Recognition of a bacterial response regulator by a nanobody

An aspartate in a surface loop, directly after a proline, is the landmark of this site on a response regulator from Gammaproteobacteria. Nearby lie other acidic side chains and the protein's C-terminal tail. All structures and binding effects described here came from computation, and none was tested by experiment.

Target sequence: MATLLLADDDAIVRYALALLLRSNGYHVLEAPSNDAALALVKENPDAIITDVNMPGMTALEILEELKKTNPDIGIIALSGGAMHQRPGLAESFAETGAANRVLQKPIRNEVLLQEVEAVLSGD

Starting nanobody: QVQLVESGGGSVQAGGSLRLSCAASGNILSFRRLGWFRQGPGKEREGVASINPEFGRTYYTDSVKGRFTISQDNAKNTIYLQMNSLKPEDTAMYFCAGATGRVGIKILPDKFDYWGRGTQVTVSS

Modelled complex:
């Protein structure tokens, strides 16, 4: 059973995504902030799903810190709709290697499940 | 170019134990992941166990979890597979493999670029 770290400061979105992932057989650690997500990395999650627009440290700094503790962690970056005029903050993370996969909100359930399977397979 | 050489295979009765070794000709810390694969007659090669040599983080396929243990000795540039409670279904050619890129928890052979020749393990009922 894979363990996923879900980091999103939107409690409604985080609850809905956690329910989806748990109902599909994943163990989910929820983090409402980047600081909470960093604290949970020591629980050795197999992947992180993180909203790159959360307040605090920049998403790049958080993802680089996570890779220092687990270079094999699968990273899915979520980008909010506010970035739609400049698509690609999360895509920039994929291009630089800061994230393995990138998704724009709103996210279709089946797409999220497919992307989780991909990062767990080493994509 | 780093070479991987397996040893320790052989024949054993069901319920027995074997310990496989994989010696690298170079520093195992240069690999992001080292691991063990196996291939039974007429079957595809499948991942068994892997280890991140820098951090010691291990992964196992479900069918061996609790019975097999992967470990490392950095001074000897060697990884091991301790195989306990062996079953006839564990009969296979066992391969040591290395990857320099990310592998994931599903130990997939297409993620590994370095391969040993294999060592045969036969478990009789």
């Amino acid at each position: 059973m894979a363990t996923l770290l879900l980091a999103d400061d939107d409690a409604i979105v985080r609850y809905a995504l956690a329910l989806l992932l748990r109902s599909n057989g994943y163990h989910v650690l929820e983090a409402p902030s980047n600081d909470a997500a960093l604290a949970l990395v020591k629980e050795n999650p197999d992947a992180i799903i993180t909203d790159v627009n959360m307040p605090g440290m920049t998403a790049l700094e958080i993802l680089e810190e996570l890779k220092k503790t687990n270079p094999d962690i699968g990273i899915i970056a979520l980008s909010g709709g506010a970035m739609h005029q400049r698509p690609g903050l999360a895509e920039s993370f994929a291009e630089t290697g800061a994230a393995n996969r990138v998704l724009q909100k709103p996210i279709r359930n089946e797409v999220l499940l497919q992307e989780v399977e991909a990062v767990l397979s080493g994509d | 170019q780093v070479q991987l050489v397996e040893s320790g295979g052989g024949s054993v009765q069901a319920g027995g134990s074997l310990r496989l070794s994989c010696a690298a000709s170079g520093n195992i810390l240069s690999f992001r992941r080292l691991g063990w694969f196996r291939q039974g007659p007429g079957k595809e090669r499948e991942g068994v166990a892997s280890i991140n040599p820098e951090f010691g983080r291990t992964y196992y396929t479900d069918s061996v979890k609790g019975r097999f243990t992967i470990s490392q000795d950095n001074a000897k540039n060697t990884i091991y597979l301790q195989m306990n409670s062996l079953k006839p279904e564990d009969t296979a050619m066992y391969f040591c493999a290395g990857a320099t890129g990310r592998v994931g928890i599903k130990i997939l052979p297409d993620k590994f670029d370095y391969w040993g020749r294999g060592t045969q393990v036969t478990v009789s009922s």

Residues are numbered sequentially along each chain, without an antibody numbering scheme. In the starting model, the binder's R32 and R33 in CDR1 formed salt bridges with that aspartate, target D72. CDR2 met target N44, N70 and P71, while CDR3 ran along the tail. Each variant was made from the current lead and compared with it.

The first variant was F55M/K106R. F55 in CDR2 had rested on target P71, and K106 in CDR3 had a salt bridge to target E117 and a backbone hydrogen bond with L120. The variant scored above the starting design and became the current lead. Both new residues preserved these contacts, and R106 also lay against target L120 and S121. Arginine's broader tip may have helped, although the methionine could share the credit.

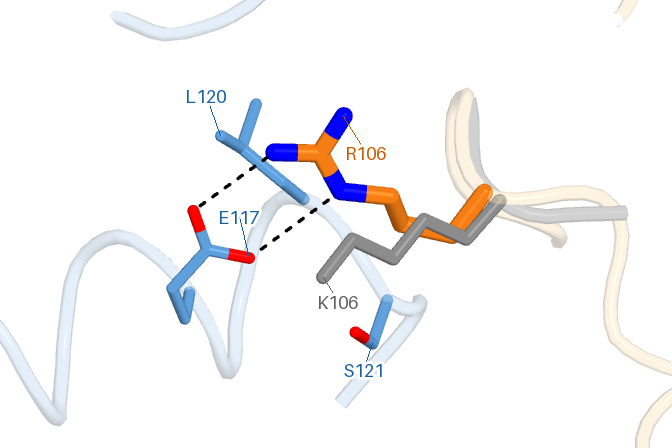
K106R beside target E117, L120 and S121, with the old side chain gray, the new one orange and target residues blue. The close-ups each come from a single predicted structure, whose polar contacts are dashed; the text goes by what most predictions agree on, which may be fewer bonds.

N52L/K111S altered N52 in CDR2, which only grazed target P71, and K111 in CDR3, which touched target G122 and paired with D123. It ranked far lower, and no reliable bound arrangement emerged. Serine cannot replace a salt bridge to the acidic terminus, but the leucine may also have been responsible.

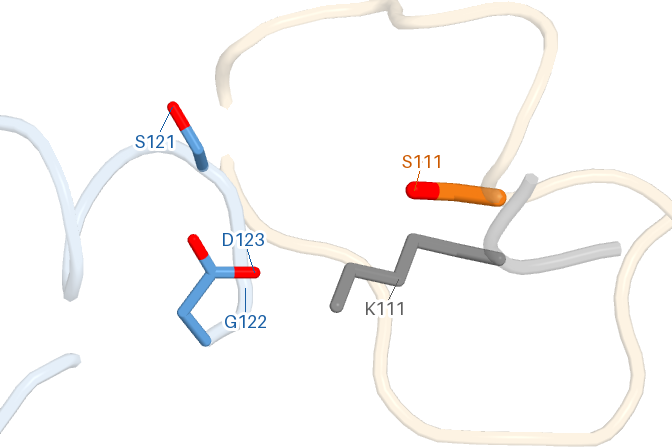
K111S near target S121, G122 and D123.

R102K changed a CDR3 arginine that lay against target D72 and G122 and hydrogen-bonded to their backbones and those of V119 and D123. The edit was predicted to be neutral and was not retained. Lysine kept the packing and bonded instead to target N100 and the I73 backbone, suggesting that either long, cationic donor could find partners here.

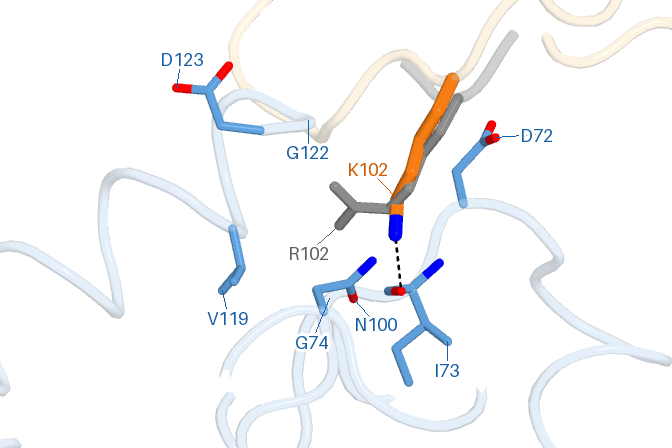
R102K among target D72, I73, N100, G122 and D123.

In M55R/R106K, the edited residues were M55, on target P71, and R106, which engaged target E117, L120 and S121. The pair was predicted to diminish binding. R55 still touched P71, while K106 kept the salt bridge and backbone bond but lost the packing. That loss was a plausible cause, though not separable from the added charge at 55.

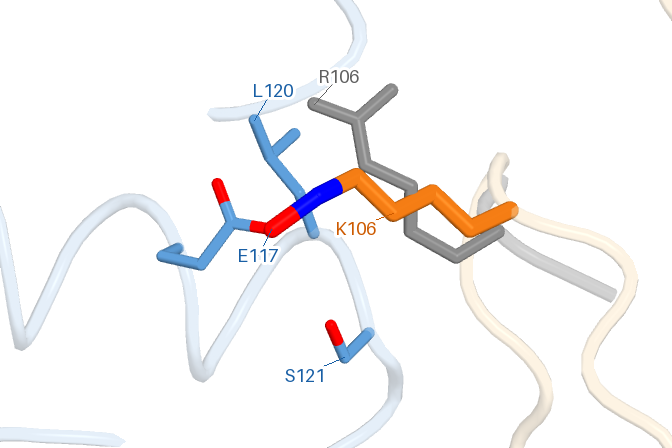
R106K beside target E117, L120 and S121.

R106L tested the arginine facing target E117, L120 and S121 on its own. This variant scored below the current lead. Leucine touched only S121, so a purely hydrophobic side chain apparently could not make up for the lost salt bridge and backbone bond.

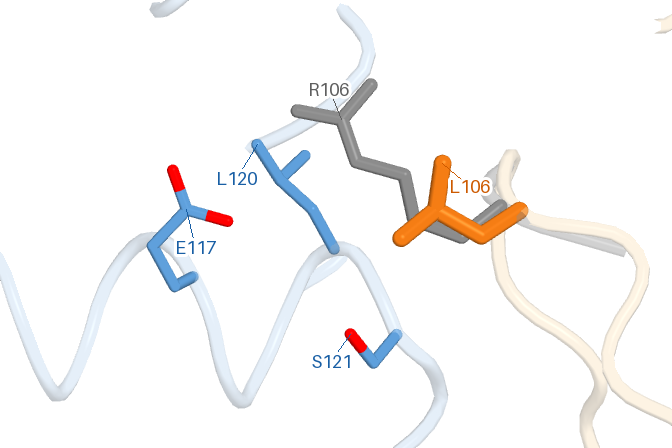
R106L with target E117, L120 and S121.

R106T put a small polar residue in place of the same salt-bridging arginine. Weaker binding was predicted. Threonine retained only the backbone bond with target L120, probably being too short to reach E117. A new salt bridge from binder R57 to target D46 did not compensate.

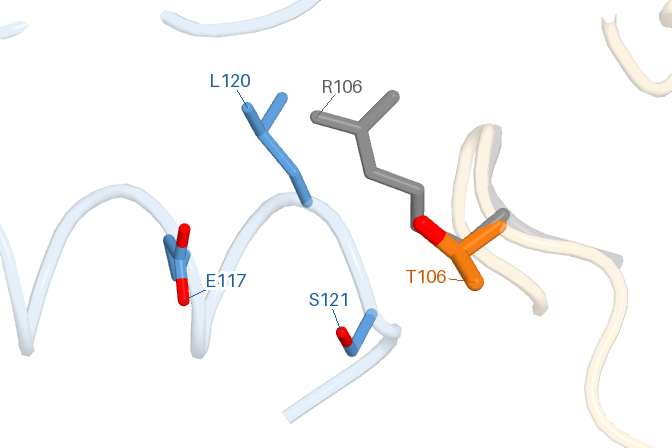
R106T near target E117, L120 and S121.

Y59G/R102L replaced Y59 in CDR2, hydrogen-bonded to target N70, together with R102, which bridged the target's D72 loop and tail. The combination was predicted to be strongly deleterious, and its placement on the target was uncertain. Neither replacement has a side chain that can hydrogen-bond, and either could have undermined the interface.

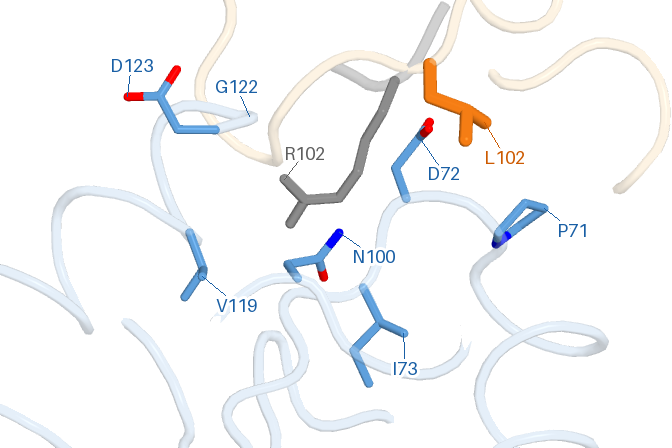
R102L, overlaid on the earlier design's pose, near target D72, V119, G122 and D123.

R102F/I105H combined an edit at that bridging arginine with one at I105 in CDR3, which nestled against target A2, D46 and L120 and shared a backbone bond with L120. The variant ranked much lower and yielded no trustworthy complex. Phenylalanine offers backbone carbonyls no donor, and histidine may have fitted the isoleucine's niche poorly, but their effects were not separated.

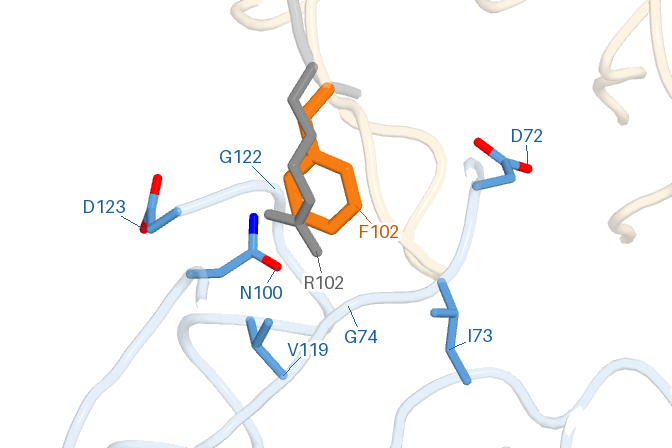
R102F among target D72, V119, G122 and D123.

R32K/R106M exchanged R32, bonded to target D72 and the P71 backbone, and R106, the partner of target E117. It scored far below the current lead, with no dependable binding geometry. Losing the charge at 106 had been costly before, although the lysine's share remained unknown.

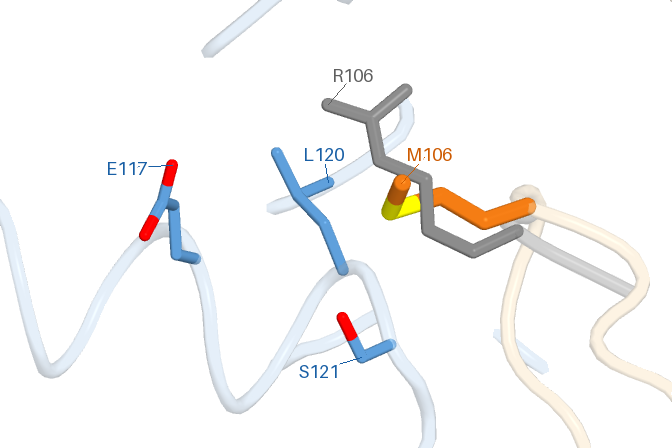
R106M beside target E117, L120 and S121.

R106N offered an amide where arginine had met target E117, L120 and S121. The edit was predicted to be deleterious. Asparagine nevertheless preserved the packing and backbone bond and hydrogen-bonded to E117 and S121, while CDR2 contacts shifted. A neutral bond to the glutamate seemed a poor substitute for a charged one.

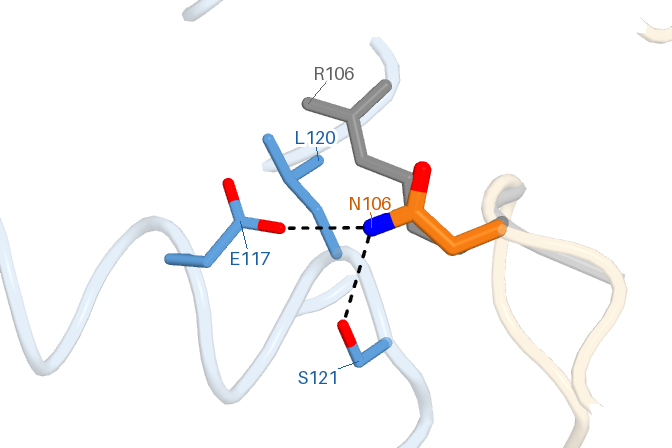
R106N with target E117, L120 and S121.

Y59W/I105D altered the tyrosine bonded to target N70 and the isoleucine lodged among target A2, D46 and L120. It was predicted to bind far more weakly, and the model could not place it with confidence. An aspartate next to D46 would invite repulsion, though the bulkier tryptophan might also have interfered.

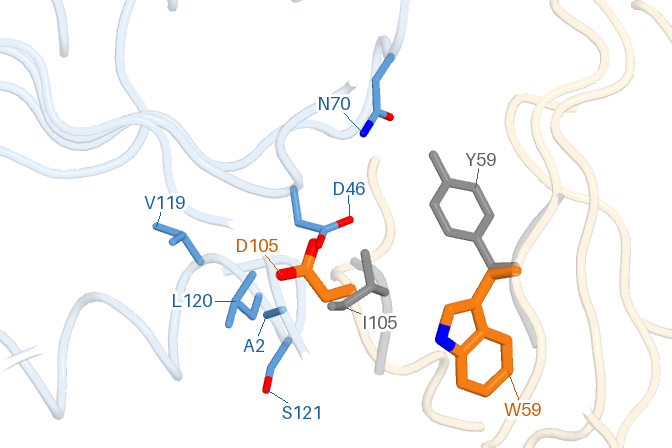
I105D and Y59W, overlaid on the earlier design's pose, near target A2, D46, N70 and L120.

E54A/V103T changed E54 in CDR2, which had no persistent target contact, and V103 in CDR3, which only brushed target D72 and G122. The pair was predicted to boost binding and became the current lead. T103 hydrogen-bonded to D72 through both side chain and backbone, and formed a backbone bond with G122. A54 made no steady contact, but removing a negative charge near an acidic surface may have helped too. Elsewhere, binder R57 and Y59 engaged target D46, Y59 left target N70, and binder R32 lost its salt bridge with D72.

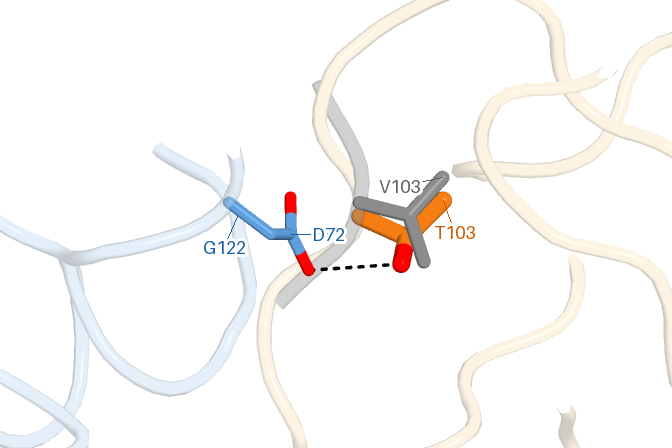
V103T beside target D72 and G122.

R32V replaced the CDR1 arginine, by then only skimming target P71. Tighter binding was predicted, and this variant took over as the current lead. Valine sat against target P71 and D72, and binder M55, Y59 and R102 gained packing contacts. With the salt bridge already gone, a nonpolar side chain probably suited the proline's surface better.

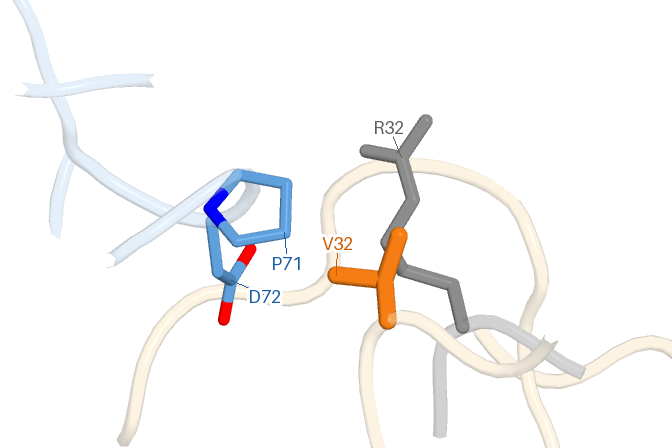
R32V next to target P71 and D72.

Y59H/T103N edited Y59, which now touched and hydrogen-bonded to target D46, and T103, bonded to target D72 and G122. The variant ranked far lower. H59 scarcely reached D46, and N103 kept its backbone bonds but lost the side-chain bond to D72. Both hydroxyl groups may have mattered, although the paired edit could not apportion the loss.

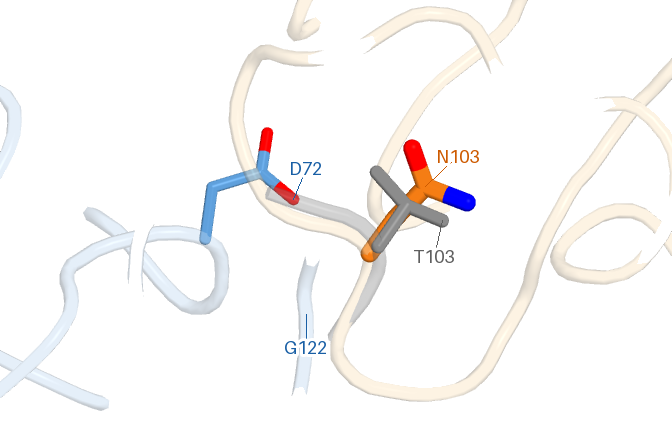
T103N beside target D72 and G122.

V32L enlarged the valine resting on target P71 and D72. It scored level with the current lead and was not adopted. Leucine kept only the P71 contact, while binder R102 gained a bond to the target G122 backbone. The position seemed to accept either aliphatic side chain.

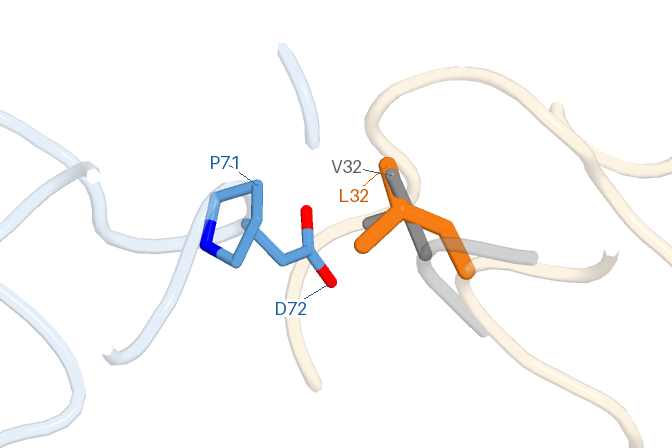
V32L next to target P71 and D72.

The best design overall carried R32V/E54A/F55M/V103T/K106R. It ranked far higher than the starting nanobody, and its interface was modeled with confidence.

Final nanobody: QVQLVESGGGSVQAGGSLRLSCAASGNILSFVRLGWFRQGPGKEREGVASINPAMGRTYYTDSVKGRFTISQDNAKNTIYLQMNSLKPEDTAMYFCAGATGRTGIRILPDKFDYWGRGTQVTVSS

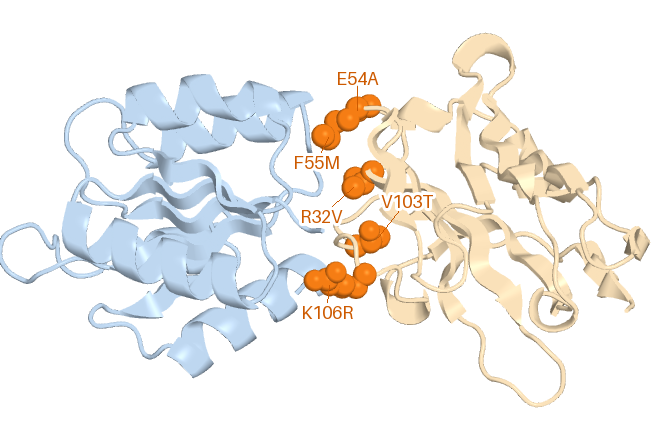
The final complex, with the target pale blue, the binder pale orange and side chains that differ from the start as orange spheres.

For this target, the predictions favored a binder that surrounds D72 with hydrogen-bond donors and meets the acidic tail with positive charge. In the final model, binder R33 paired with D72, T103 and the G104 backbone bonded to it, and R102 tied its loop to the tail. Arginine or lysine served at 102. Arginine was preferred at 106, where it both paired with target E117 and covered L120 and S121, and lysine at 111 met target D123. Binder R57 and Y59 held target D46, with M55 against target N44 and N70. Nonpolar side chains fitted at 32, where valine or leucine covered target P71, and at 105, where isoleucine lay against target A2 and L120.

The clearest thing to avoid was an uncharged residue at binder position 106. The predictions also argued against nonpolar residues at 102, histidine or aspartate at 105, and giving up Y59, T103 or K111, although those warnings rested on paired edits.